Designing a minibinder for a fatty acid-binding protein

The surface this binder covers is made of beta strands, short helices and loops, with oily side chains set among polar and charged ones. It belongs to putative liver fatty acid-binding protein 2 from Eleutherozoa. None of these binders has been made or tested; all structures and binding effects are predicted.

Target sequence: MPGAALNGKWVFDHGEGMDAVVKALNVPADKIPQDTNSTVDIKVNGDNITITTSFGGKTAESQMVIGQARAATELSRLSGKDVTGTPSWDGDKLVIQGAGGKGKIIREVVGGKLQVTFQFGDVSGKRIFNKA

Starting binder, a 66-residue design with three helices: MSKKERYLEFLEYVKEGVKKGKYTKEQREGFAFFFENFFGDEFMILIENEKDLKLVKEVLKLLKEN

Each variant puts one mutation into the template, the best binder so far, and is compared with it.

Does the binder hold the target as well after mutating glutamate 36 to alanine? Prediction: yes, about as well, so the template stays. This second-helix position loses a hydrogen bond to target Ser79, but keeps its backbone bond to Thr73, adds one to Ser76 and meets Val83. The acidic side chain appears dispensable.

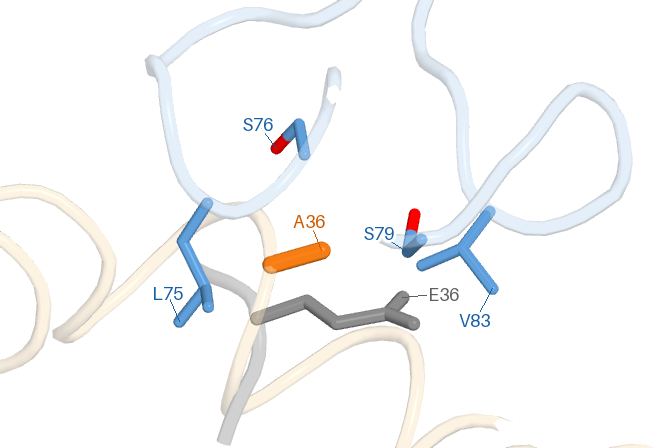
Glutamate 36 (gray) to alanine (orange), with target Leu75, Ser76, Ser79 and Val83 in blue. In every panel, a dashed line is a polar contact in that particular model; a bond that most other predictions lack is treated as absent in the text.

How does methionine 44 to alanine alter the interaction? Prediction: it is enhanced, and this variant becomes the template. Both side chains reach from the second helix to target Glu74 and Leu75. Alanine may suit this spot because it keeps those contacts with less bulk and favors a helix.

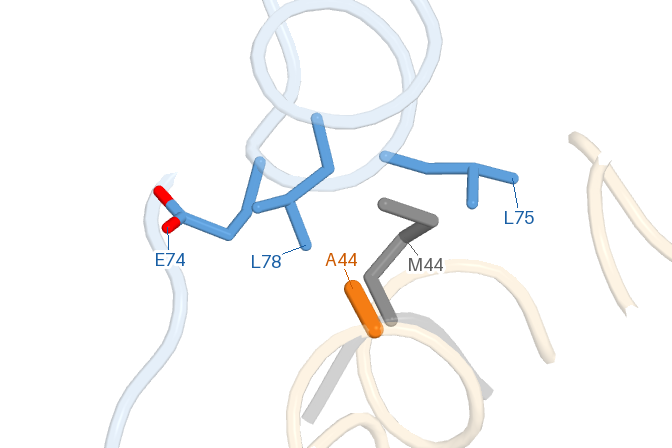
Methionine 44 to alanine, beside target Glu74, Leu75 and Leu78.

Does lysine 3 to glutamate make a stronger binder? Prediction: yes, stronger, and it joins Ala44 in the template. This first-helix residue still rests on target Phe55 and now hydrogen-bonds to Thr36, while binder Arg6 gains a salt bridge to target Asp35. These gains may outweigh placing glutamate near that same negative aspartate.

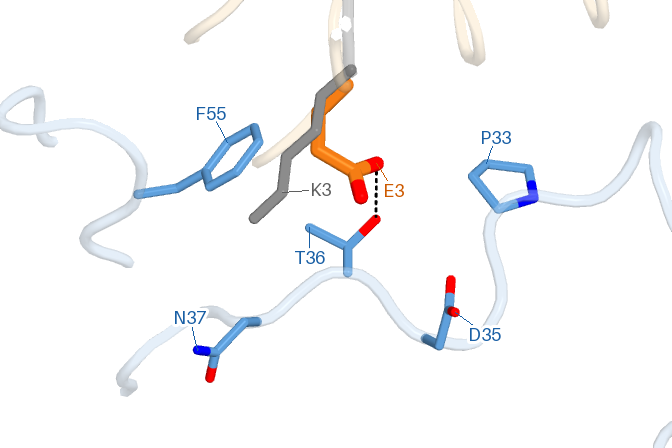
Lysine 3 to glutamate, near target Asp35, Thr36 and Phe55.

Is the hold as good with phenylalanine 39 changed to valine? Prediction: no, it is far weaker. The ring extends from the second helix to target Pro33, Gln34 and Arg127. Valine makes no consistent contact with the target, probably because it is too short.

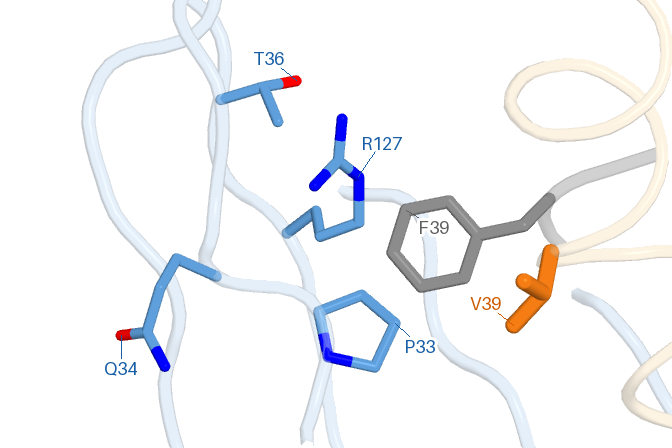
Phenylalanine 39 to valine, with target Pro33, Gln34 and Arg127.

What does phenylalanine 33 to tyrosine do to the interaction? Prediction: it diminishes it. Either ring, on the second helix, lies against target Gly98, Gly103, Lys104, Ile105 and Phe118. Tyrosine trades packing on Ile96 and Gln97 for a hydrogen bond to the Ile96 backbone, which may not repay the cost of taking its hydroxyl out of water.

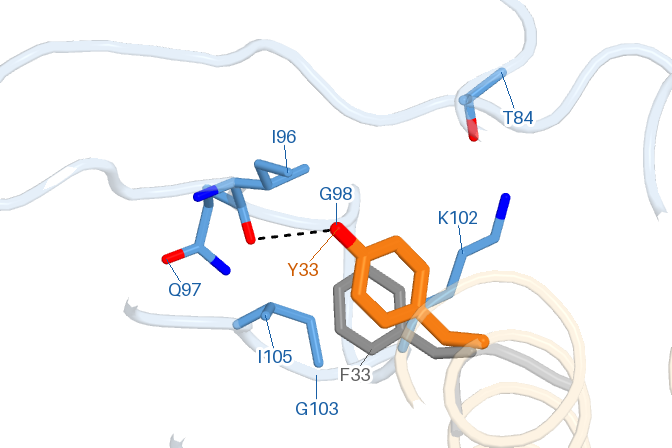
Phenylalanine 33 to tyrosine, among target Ile96, Gly98, Gly103 and Ile105.

Is the phenylalanine 39 to glutamine variant a stronger binder? Prediction: no, it is much weaker. Glutamine loses the ring's contacts with target Pro33, Gln34 and Arg127 and only grazes Leu75. It is longer than valine, so reach alone seems no substitute for a broad nonpolar face.

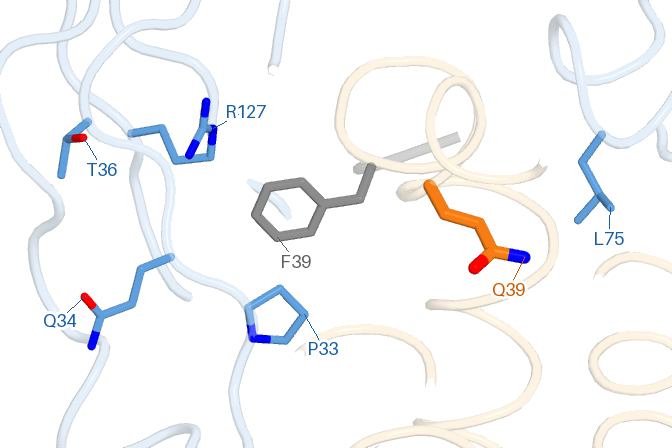
Phenylalanine 39 to glutamine, with target Pro33, Gln34, Leu75 and Arg127.

Does the phenylalanine 34 to glycine variant hold on as well as the template? Prediction: no, less well. The ring fits against target Met18, Ile32 and Phe118, whereas glycine scarcely reaches Phe118. The mutation probably leaves a gap in this oily patch and may loosen the second helix.

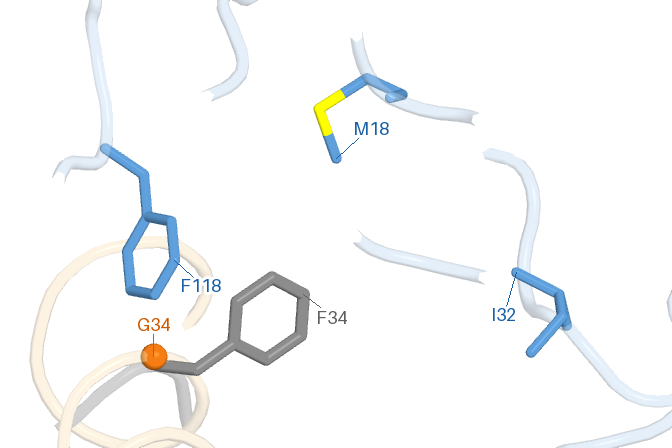
Phenylalanine 34 to glycine, with target Met18, Ile32 and Phe118.

How does phenylalanine 35 to isoleucine affect the interaction? Prediction: it is greatly enhanced, and the template now carries Glu3, Ile35 and Ala44. Both second-helix residues merely brush target Leu75, so direct contact does not explain the gain. Binder Phe34 and Phe43 newly settle against target Pro33, suggesting that isoleucine helps by repositioning its neighbors.

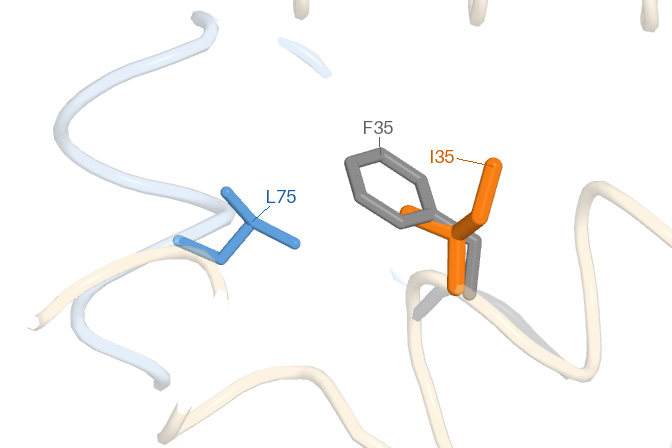
Phenylalanine 35 to isoleucine, near target Leu75.

Does leucine 46 to glutamate strengthen binding? Prediction: no, it weakens it greatly. Leucine, late in the second helix, leans on target Phe55. With glutamate the binder shifts position, and the residue only skims Thr59. A carboxylate is probably a poor partner for the target's nonpolar ring.

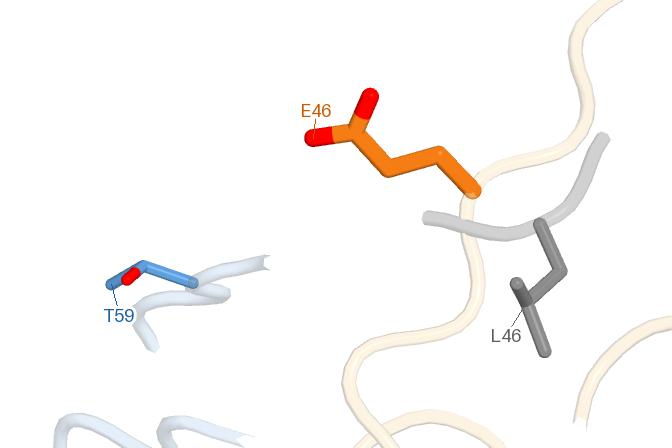
Leucine 46 to glutamate near target Thr59, with the old binder overlaid on the new pose.

Does the binder keep its grip after asparagine 37 to valine? Prediction: no, it holds far less well. Like asparagine, valine contacts target Ile105, and it adds Phe118, so lost local contact is not the explanation. Its branched shape may sit poorly in the second helix, and binder Glu3 and Tyr7 lose their hydrogen bonds to target Thr36.

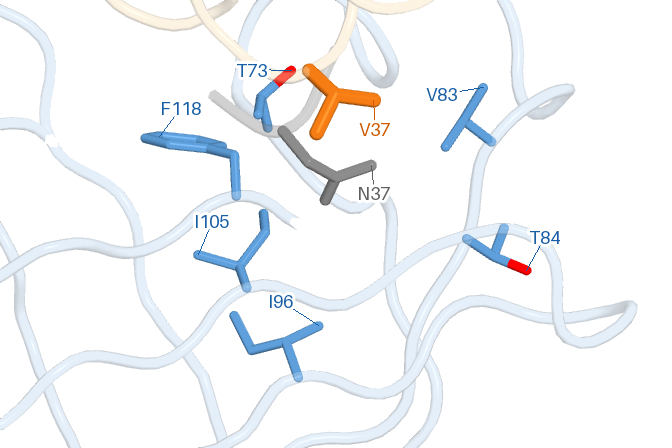
Asparagine 37 to valine, with target Val83, Thr84, Ile105 and Phe118.

How does glutamate 26 to isoleucine change the interaction? Prediction: it is sharply diminished. Early in the second helix, either residue makes only glancing contact with target Phe120, which leaves the result unexplained locally. Binder Glu3 loses contact with target Thr36, so the effect may be indirect.

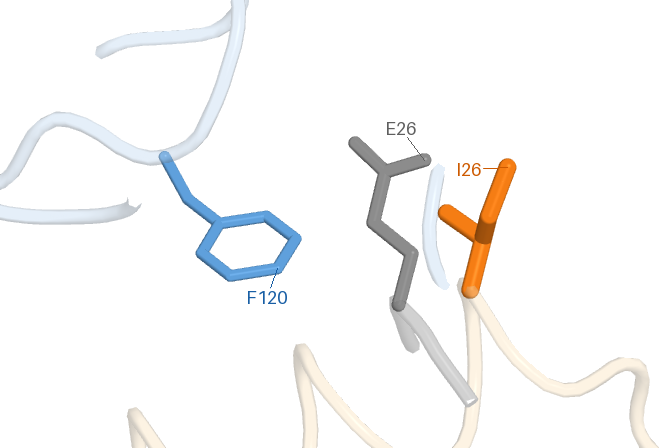
Glutamate 26 to isoleucine, near target Phe120.

Does isoleucine 45 to serine give a tighter binder? Prediction: no, a far weaker one. From the second helix, isoleucine covers the target's strand residues Thr53, Ser54, Lys58, Thr59 and Ala60. Serine just grazes Phe55 and Lys58, and seems too small and polar to cover this surface.

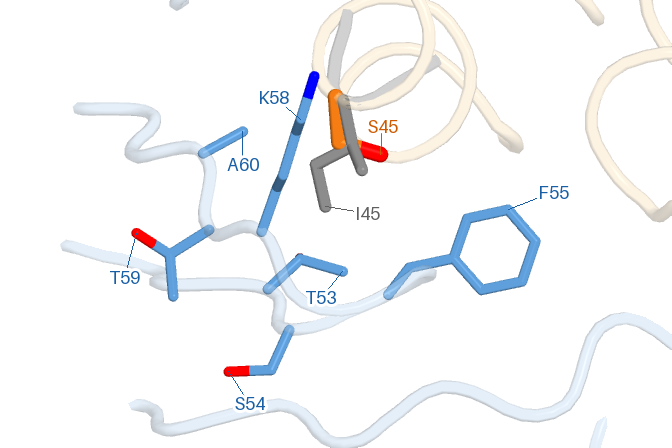
Isoleucine 45 to serine, facing target Thr53, Phe55, Lys58 and Ala60.

Is the target held as firmly after asparagine 37 to glutamate? Prediction: no, less firmly. Glutamate keeps the contact with target Ile105 and adds hydrogen bonds to Thr84 and the Gly85 backbone. Placing a charge beside nonpolar residues may cost more than those bonds return.

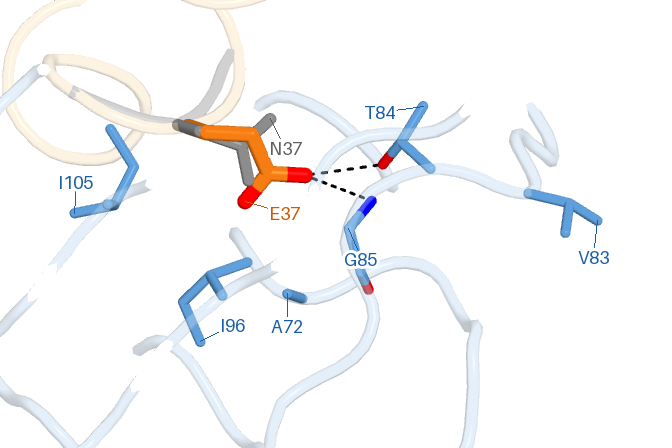
Asparagine 37 to glutamate, with target Thr84, Gly85 and Ile105.

What effect does isoleucine 45 to lysine have on the interaction? Prediction: it is greatly diminished. Lysine retains target Lys58, Thr59 and Ala60 and picks up Phe55, but loses Thr53 and Ser54. Taken with serine, this suggests a need for compact nonpolar bulk, and a positive charge near target Lys58 may add to the penalty.

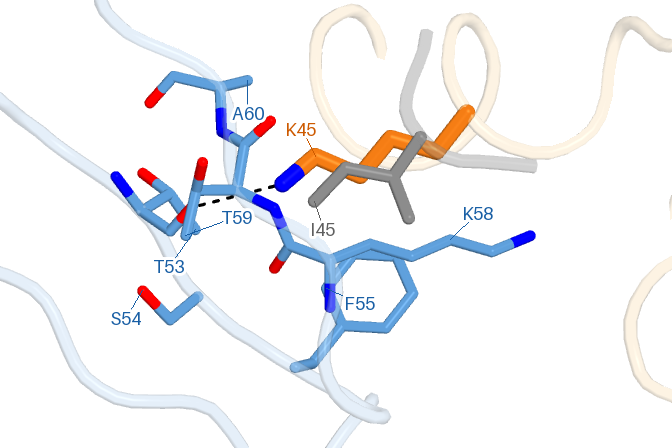
Isoleucine 45 to lysine, facing target Thr53, Ser54, Phe55 and Lys58.

Is binding stronger with phenylalanine 43 changed to histidine? Prediction: no, much weaker. Histidine preserves this second-helix contact with target Pro33 and adds a hydrogen bond to the Gln34 backbone. Its smaller, more polar ring may match proline less well, and binder Glu3 and Tyr7 lose their bonds to target Thr36.

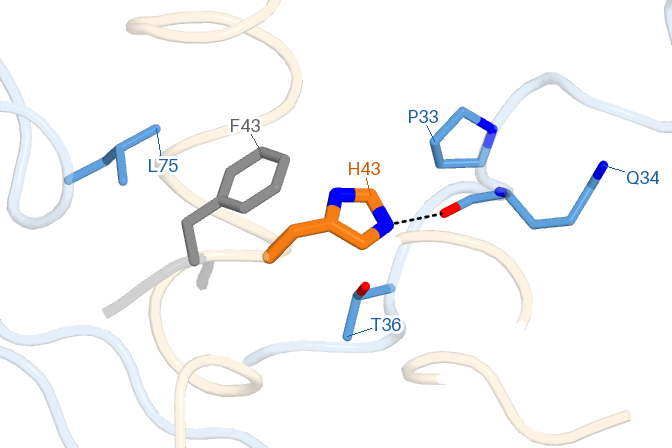
Phenylalanine 43 to histidine, beside target Pro33, Gln34 and Thr36.

Does the phenylalanine 38 to valine variant hold on as well as before? Prediction: no, less well. From the middle of the second helix, phenylalanine contacts target Met18, Ile105, Val116, Phe118 and Arg127. Valine keeps only Phe118, probably leaving this largely oily pocket underfilled.

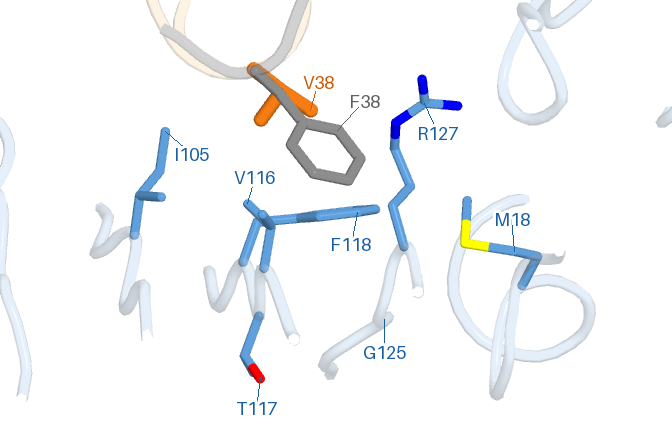
Phenylalanine 38 to valine, among target Met18, Ile105, Val116, Phe118 and Arg127.

How does phenylalanine 39 to histidine alter the interaction? Prediction: it is greatly diminished. The variant cannot be placed reliably on the target, so what replaces the contacts with target Pro33, Gln34 and Arg127 is unknown. The outcome hints that a ring alone is not enough.

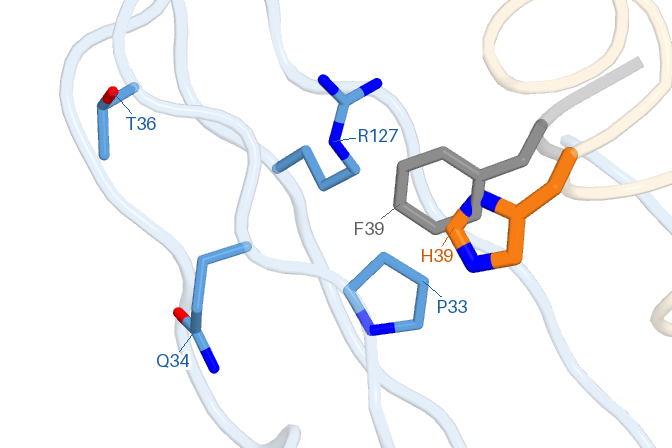
Phenylalanine 39 to histidine, with target Pro33, Gln34 and Arg127.

Does phenylalanine 38 to aspartate make a stronger binder? Prediction: no, a far weaker one. Aspartate forms a salt bridge and a backbone hydrogen bond with target Arg127 and still touches Ile105 and Phe118, but loses Met18 and Val116. Like valine it is small, and burying its charge probably adds a further cost.

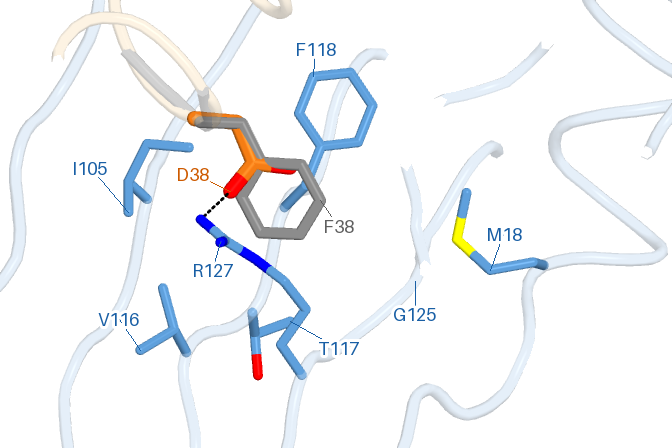
Phenylalanine 38 to aspartate, among target Met18, Ile105, Phe118 and Arg127.

The best design overall combines lysine 3 to glutamate, phenylalanine 35 to isoleucine and methionine 44 to alanine. It has a confidently modelled interface and is predicted to bind far better than the start.

Final sequence: MSEKERYLEFLEYVKEGVKKGKYTKEQREGFAFFIENFFGDEFAILIENEKDLKLVKEVLKLLKEN

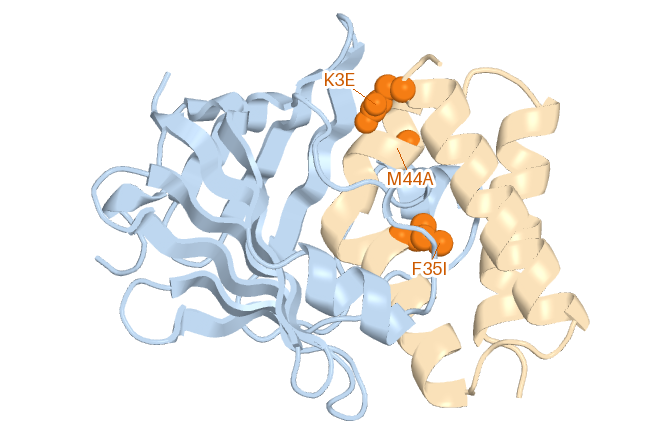
The final complex, with the target pale blue, the binder pale orange and the mutated side chains as orange spheres.

For this target, the predictions favor an interface carried by nonpolar side chains on the binder's second helix. They prefer phenylalanine at 33, 34 and 38, around target Phe118, and at 39 and 43, against target Pro33. On the target's strands they favor binder Ile45 over Thr53 and Ala60, and binder Leu46 against Phe55. Among the other binder residues compared, they prefer a small alanine at 44, isoleucine at 35, a neutral asparagine at 37 and a hydrogen-bonding glutamate at 3. Position 36 accepts glutamate or alanine.

The predictions argue against shrinking the nonpolar anchors or making them polar or charged, even when that adds a hydrogen bond or salt bridge. They also argue against adding oily residues indiscriminately: valine at 37 and isoleucine at 26 both fare badly, although position 26 hardly meets the target.